# Swapping side chains on a minibinder against a Dyella DUF4189 protein

The target was a DUF4189 domain-containing protein from an unclassified Dyella.

Target sequence: MRYLSRWGSIATSNTTQKMGVSFGELSQSIAQRNAMERCASPDCRIDFTYRDQCVAVAWGATYSSMSSAMTVDEASAISMKRCRKKTSDCQIVYTECSPAEQVP

Starting binder: MSLEELVRRADPASIERIVLELIETYKREGKRGARRLLRRILRQFRGSKQEGLSMAYQLIMGLIKEAKVSKDKKAIKEIQKILASVFVREHK

Co-folded model of the target and the binder:
């Protein structure tokens, strides 16, 4: 049995505040390219890239945080902890998993 | 300019207008009005989870920005909570 890594990424723009996400991609470069394309603003940049894990994004009153872990629950706990250190009213608003794919 | 046209443009000025509309709607109609307006906005992206996520992000960041200058901070915080709930429900 073999496992193929699966990648995800998040890109954002400071000027338009648009966001692009990708998950389940075959390589880092594909994940980042797709997130950037979906962000669709000239000043988009990659904020977070992860592999074979789950991501959680928390939004708070003045700050957002992104973290990955093997499960959504773990990623969410990390992101909420980081968010609560910086601001109030933190809530999880995006989760996604990009697990390695088992192939024959 | 209609709400739908503002959502279609999705430029910073249009997002600011939408955020102000959300605040006024919350003040006039409470949580129910704000939820109704947010669902109206986000349902325009039912065919594109990615575009829906991007619009929700623009709105939350616009609300955060408005909270720095607005006296309606409590309304803004409540709208932020409603937005997160509506977005998650619309994109399950």
């Amino acid at each position: 049995m073999r496992y193929l890594s699966r990648w995800g990424s998040i890109a954002t723009s400071n000027t338009t505040q648009k966001m692009g996400v990708s998950f389940g991609e075959l390589s880092q470069s594909i994940a980042q390219r797709n997130a950037m394309e979906r962000c669709a603003s000239p000043d988009c940049r990659i904020d977070f890239t992860y592999r074979d894990q789950c991501v959680a994004v928390a939004w708070g009153a003045t700050y957002s945080s992104m973290s990955s872990a093997m499960t959504v629950d773990e990623a969410s706990a990390i992101s909420m902890k980081r968010c609560r250190k910086k601001t109030s009213d933190c809530q999880i608003v995006y989760t996604e998993c990009s697990p390695a794919e088992q192939v024959p | 300019m209609s709400l739908e046209e503002l959502v279609r443009r999705a430029d910073p000025a249009s997002i600011e207008r939408i955020v102000l509309e959300l605040i006024e709607t919350y003040k006039r109609e409470g949580k129910r009005g704000a939820r109704r307006l947010l669902r109206r906005i986000l349902r325009q992206f039912r065919g594109s989870k990615q575009e829906g996520l991007s619009m929700a992000y623009q709105l939350i960041m616009g609300l955060i920005k408005e909270a720095k200058v607005s006296k309606d901070k409590k309304a803004i915080k409540e709208i932020q909570k409603i937005l997160a709930s509506v977005f998650v429900r619309e994109h399950k």

All structures and outcomes here were computed, and none was confirmed by experiment.

## 1. Q50G/L53E/A84S

Q50G/L53E/A84S was predicted to be strongly deleterious relative to the starting binder, the first running best. Binder Q50 had hydrogen-bonded to the backbone of target M19 and V21, while L53 lay against target M19, V21 and Y94, and A84 against target Q91. The mutant could not be placed reliably. A charge in that greasy patch may have been costly, but no swap was isolated.

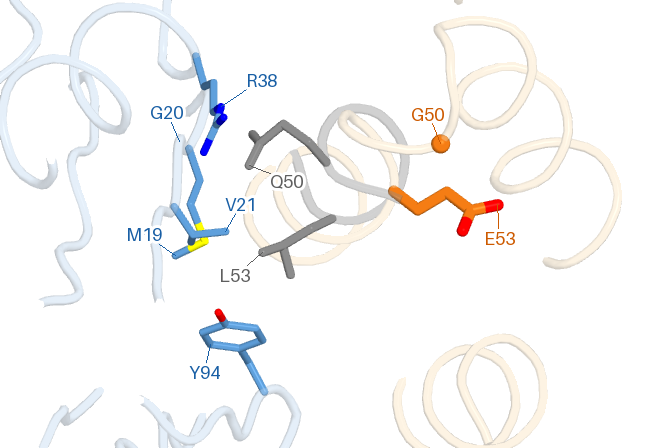
Q50G and L53E laid onto the earlier pose, with old side chains gray, new ones orange, and target M19, G20, V21, R38 and Y94 blue. Throughout, dashed lines are the polar contacts of just the one model drawn; only those that persist from model to model count as bonds in the text.

## 2. Q50P

Q50P was expected to hurt badly. Glutamine's hydrogen bonds and its contacts with target G20 and R38 disappeared, and proline only grazed target M19. Proline may also have strained the binder's fourth helix, where this position sits.

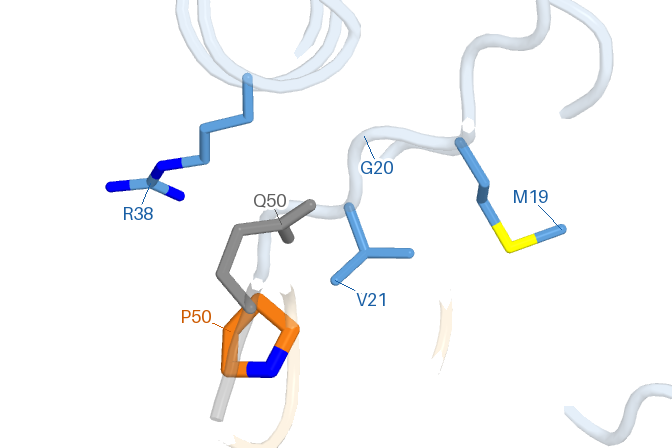
Q50P beside target M19, G20, V21 and R38.

## 3. S54Q

The S54Q mutant was far less likely to bind, by the model. Serine, a turn further along helix 4, had hydrogen-bonded to the backbone of target M19. Glutamine rested against target K18 instead, perhaps too long to make the same close-range bond.

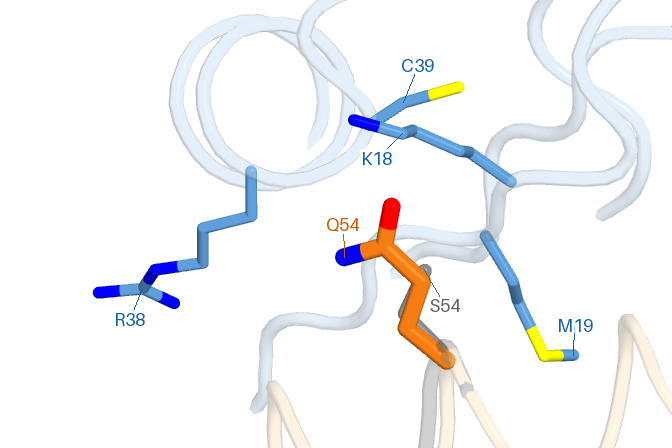
S54Q with target K18, M19, R38 and C39.

## 4. L53A

L53A brought a large predicted loss. Alanine still touched target Y94 but no longer reached M19 or V21, and binder Q50 lost its hydrogen bonds to those same residues. Leucine may therefore have both filled the patch and steadied its neighbor.

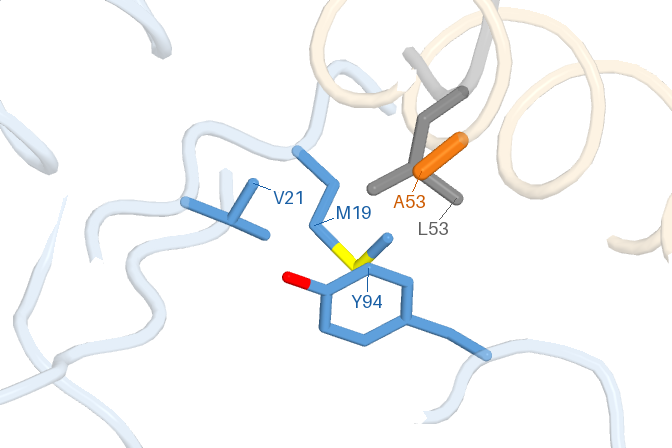
L53A facing target M19, V21 and Y94.

## 5. L53F

L53F was predicted to be highly deleterious. Phenylalanine met target M19, V21 and Y94 just as leucine had, so the contacts did not explain the loss. A rigid ring may have fitted less well.

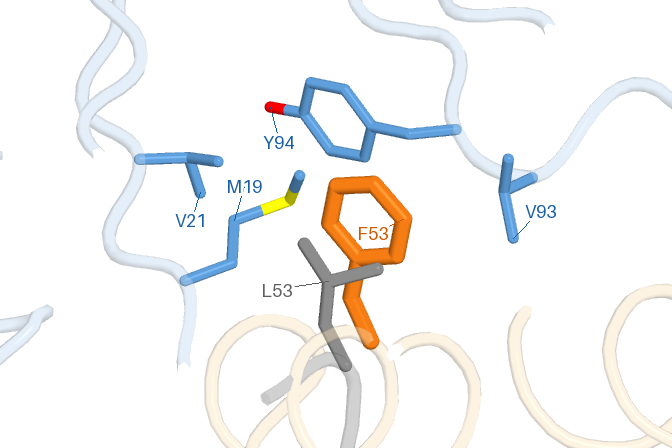
L53F among target M19, V21, V93 and Y94.

## 6. Q50V

With Q50V, predicted binding fell sharply. Valine kept contact with target V21 and R38, but its side chain could not hydrogen-bond to the target strand. Its short, branched shape also tends to suit helices poorly.

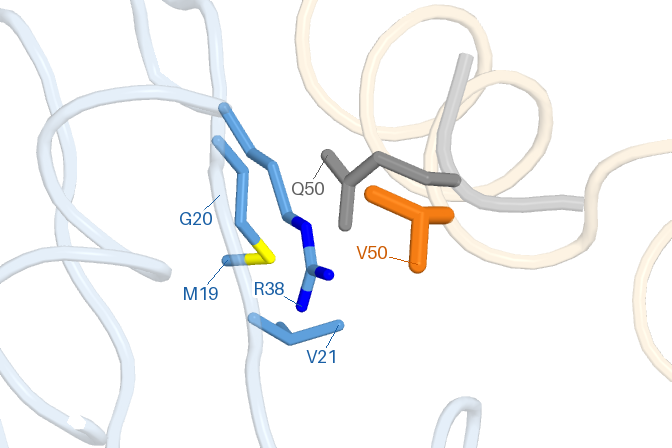
Q50V near target M19, G20, V21 and R38.

## 7. Q58A/K81G/V88I

Q58A/K81G/V88I was expected to hurt considerably. Binder A58 still touched target Q17, but lacked glutamine's hydrogen bond to the target T16 backbone and its contact with target K18. On helix 5, G81 lost target D89, while I88 settled against target V93. The losses apparently outweighed that gain, though their shares could not be separated.

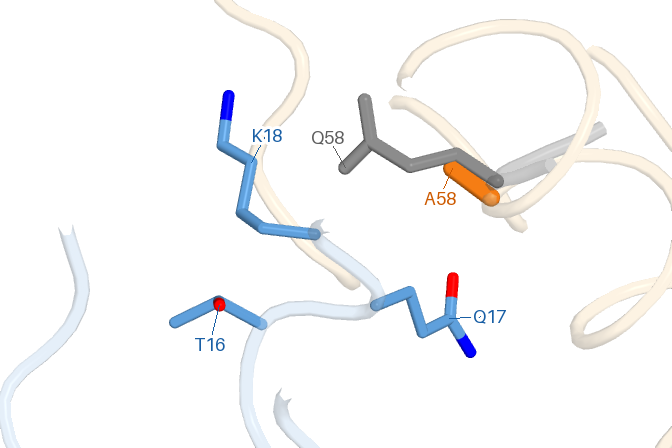
Q58A with target T16, Q17 and K18.

## 8. M61L/K81T/V88F

By the model, M61L/K81T/V88F was much less likely to bind than the running best. Binder L61 preserved the contact with target Q17, T81 lost target D89, and F88 leaned on target V93, which valine had only brushed. As in the previous mutant, extra bulk at position 88 did not rescue the combination.

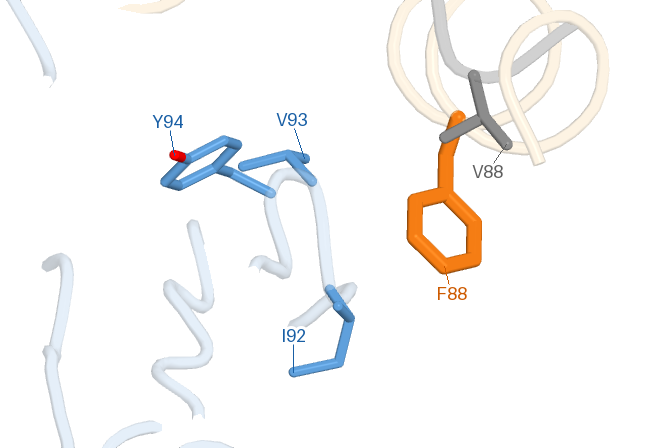
V88F beside target I92, V93 and Y94.

## 9. L53F/S54R/F87A

L53F/S54R/F87A was predicted to be severely deleterious, and no dependable binding arrangement emerged. Binder L53 and S54 had both engaged target M19, whereas F87 had hardly reached target V93. L53F had been damaging alone, so the other swaps' effects remained unclear.

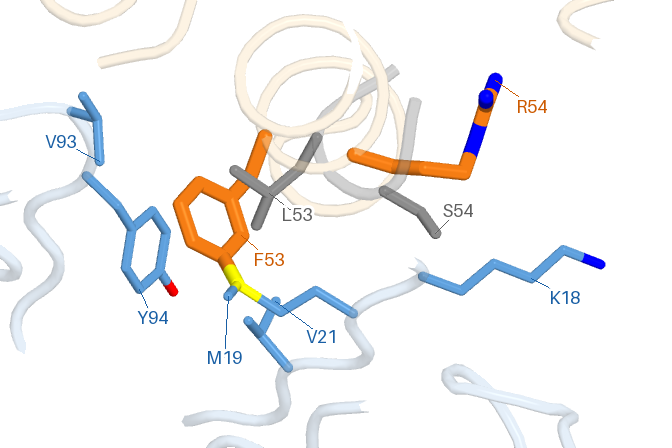
L53F and S54R with target K18, M19, V21, V93 and Y94.

## 10. L53R

L53R was expected to do substantial harm. Arginine stayed against target V21 and Y94 but lost M19. Its long, charged side chain was probably a poor substitute for compact leucine on this largely nonpolar surface.

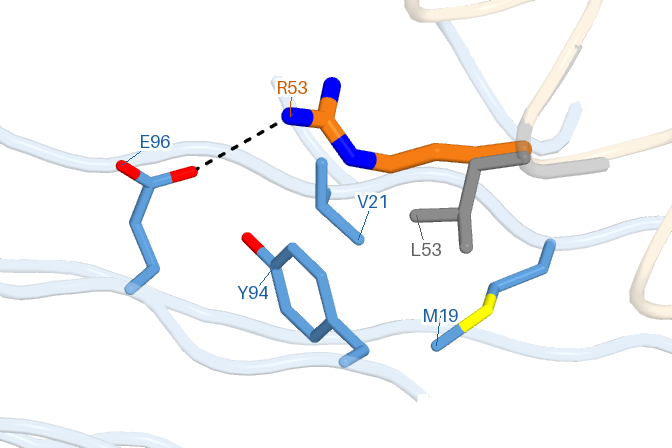
L53R facing target M19, V21, Y94 and E96.

## 11. Q58L

Q58L made binding far less likely, by the model, and left the binder's placement uncertain. Leucine is close to glutamine in size but lacks the amide that bonded to the target T16 backbone, suggesting that polarity mattered here.

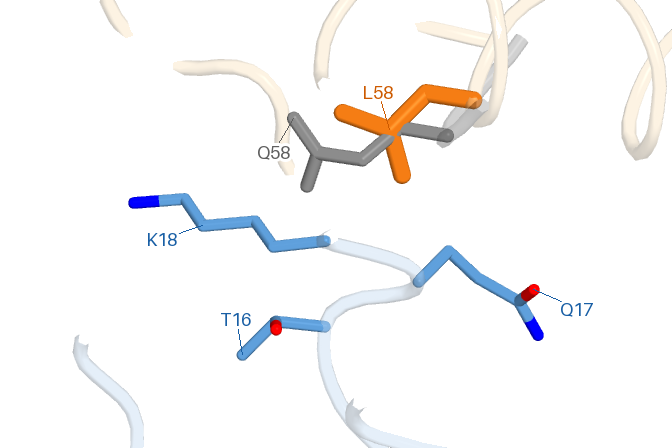
Q58L near target T16, Q17 and K18.

## 12. K49N/S54G/F87M

A steep drop was predicted for K49N/S54G/F87M, with no trustworthy model of the complex. Binder K49 and F87 had only skimmed target E96 and V93, respectively. S54G was a plausible but unproven cause, since it removed the hydroxyl that had bonded to target M19.

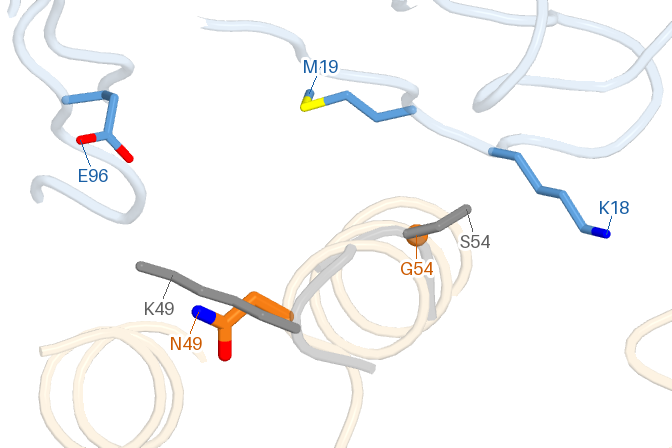
S54G and K49N with target K18, M19 and E96.

## 13. Q50K/I60M/A84T

Q50K/I60M/A84T was expected to hurt greatly. Binder K50 touched target V21, F23 and R38, but gave up the backbone hydrogen bonds and put a positive charge near that arginine. Binder M60 kept target W59, and T84 touched target V93 as well as Q91. Charge repulsion may have contributed, though it was not tested alone.

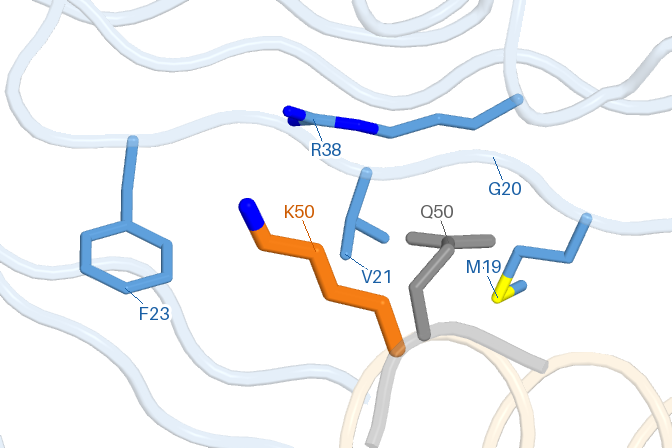
Q50K among target M19, G20, V21, F23 and R38.

## 14. K81R

K81R was predicted to be neutral. Arginine kept lysine's contact with target D89 and added a salt bridge to it, but such pairs often yield little where water competes for both charges. The starting binder remained the running best.

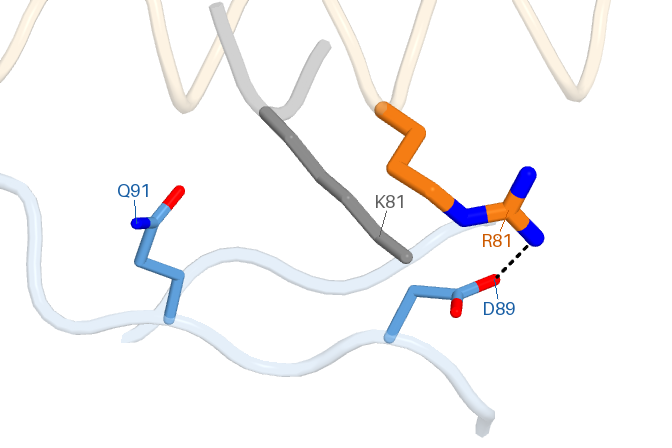
K81R beside target D89 and Q91.

## 15. M61H/K77H/A84K

M61H/K77H/A84K was predicted to be strongly beneficial and became the running best. Binder H61 stayed against target Q17, and H77 replaced a salt bridge to target D89 with a hydrogen bond. Elsewhere, binder K49 gained a bond to the target T95 backbone.

The contacts changed most at binder position 84. Alanine had touched only target Q91, whereas lysine stretched along target W59, Q91 and V93 and hydrogen-bonded to the backbone of W59 and D89. Its hydrocarbon stem and amine tip seemed suited to a nonpolar surface edged by carbonyls, although credit belonged to the swaps as a set.

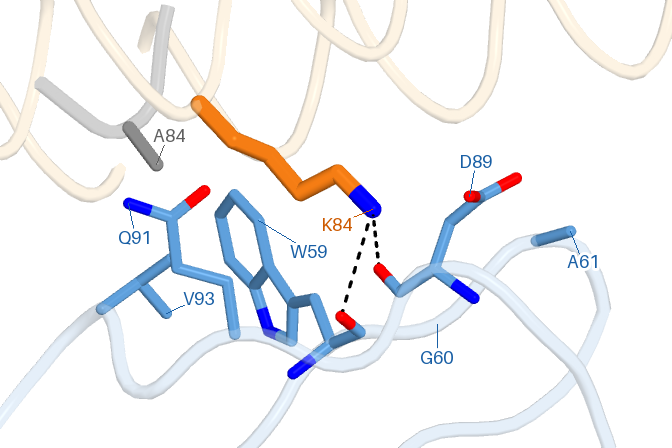
A84K with target W59, G60, A61, D89, Q91 and V93.

## 16. I64R

I64R, added to that mutant, was expected to help and was carried forward. Isoleucine on helix 4 had scarcely reached target A61. Arginine lay along target A61, T62 and Y63, hydrogen-bonding to target S64 and the backbone of G60, A61 and Y63. Its reach and donor-rich tip probably suited this loop and adjoining strand. Binder H61 also gained a hydrogen bond to target Q17, as did binder Q80 to the target A61 backbone.

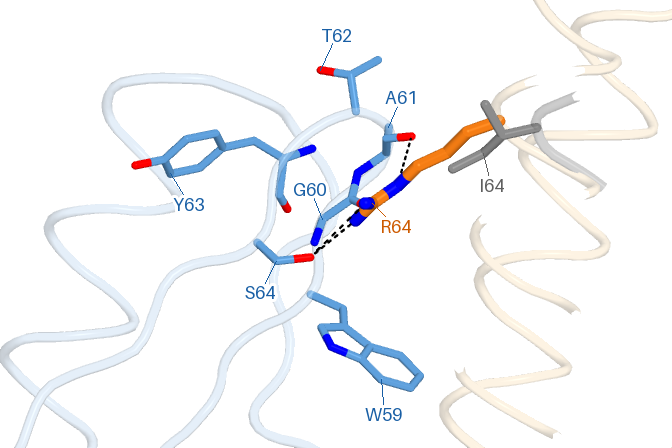
I64R alongside target W59, G60, A61, T62, Y63 and S64.

## 17. Q50M

Q50M left predicted binding about unchanged and was not kept. Methionine lost the backbone hydrogen bonds but lay against target V21, F23 and R38. A flexible, uncharged chain may have compensated where proline and valine could not, or the improved running best may have been more forgiving.

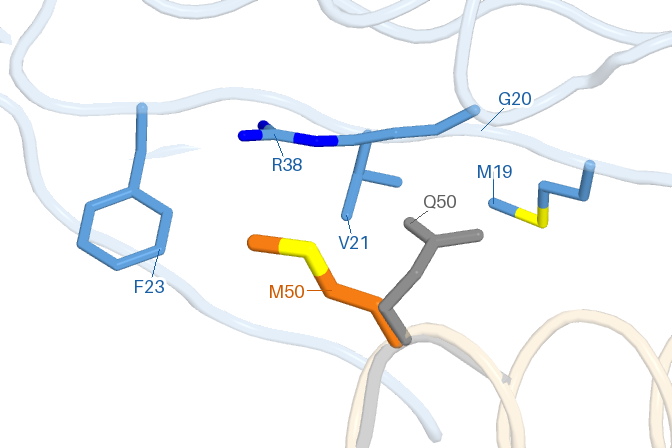
Q50M near target M19, G20, V21, F23 and R38.

## 18. K84F

The K84F mutant was less likely to bind, by the model. Phenylalanine covered target W59, G60, Q91 and V93 but could not reproduce lysine's bonds to the target backbone. This suggested that the amine contributed something bulk could not, and K84 stayed.

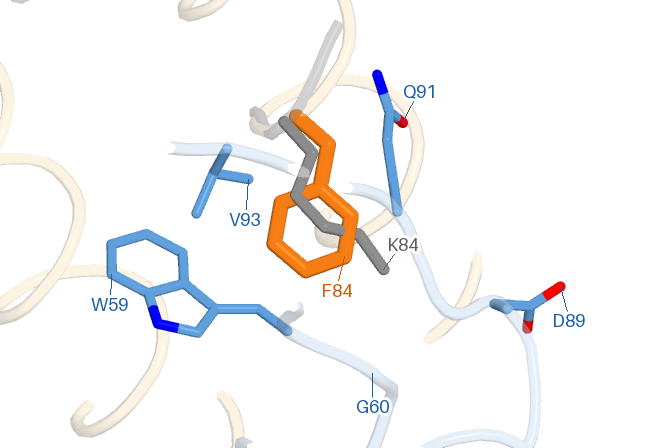
K84F facing target W59, G60, D89, Q91 and V93.

## 19. A10Y/L53M/I60V

A10Y/L53M/I60V was predicted to be very deleterious. Y10, in a binder loop, came to rest on target K18. Binder M53 kept target M19 and Y94 but traded W59, which leucine touched in the running best, for V21, while binder V60 retained W59. Binder H77 regained a hydrogen bond to target D89, but binder Q58 lost its bond to target T16. No single swap could be blamed.

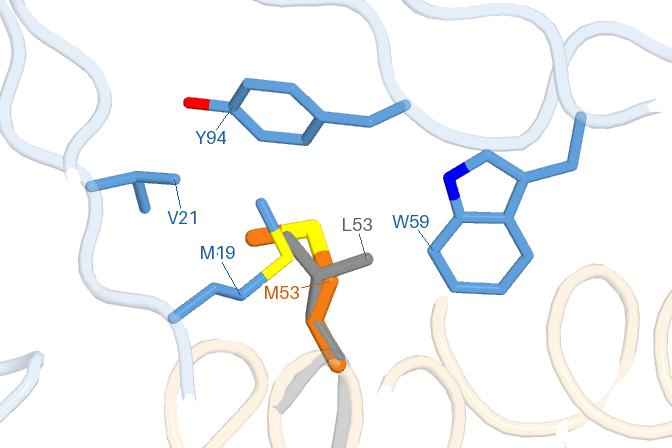
L53M among target M19, V21, W59 and Y94.

## The resulting design

The overall best was mutant 16, which carried M61H/I64R/K77H/A84K and was predicted to be far more likely to bind than the starting binder.

Final binder: MSLEELVRRADPASIERIVLELIETYKREGKRGARRLLRRILRQFRGSKQEGLSMAYQLIHGLRKEAKVSKDKKAIHEIQKILKSVFVREHK

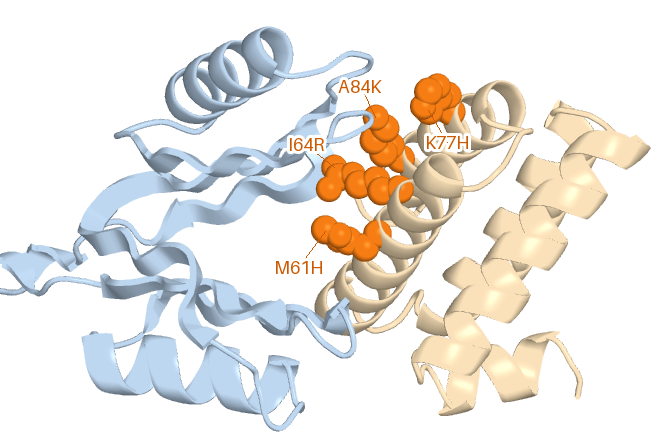
The whole final complex, with the target pale blue, the binder pale orange, and side chains that differ from the start as orange spheres.

## What this target wants from a binder

The predictions favored a helix 4 that combined close nonpolar fit with hydrogen bonds to the target backbone. Binder position 53 preferred leucine against target M19 and Y94, position 54 a small, polar serine, and position 58 a glutamine reaching target T16. Position 50 suited glutamine, with methionine tolerated in the improved design. Binder A56, Y57 and I60 lay against target W59, although none was tested alone.

The predicted gains came with long hydrogen-bond donors around the target's W59 to S64 stretch: arginine at binder position 64, and lysine at 84 on helix 5, the latter introduced with H61 and H77.

The predictions disfavored small, aromatic or charged residues at binder position 53, proline or valine at 50, glutamine at 54, leucine at 58 and phenylalanine at 84. More tentatively, they argued against a positive charge beside target R38.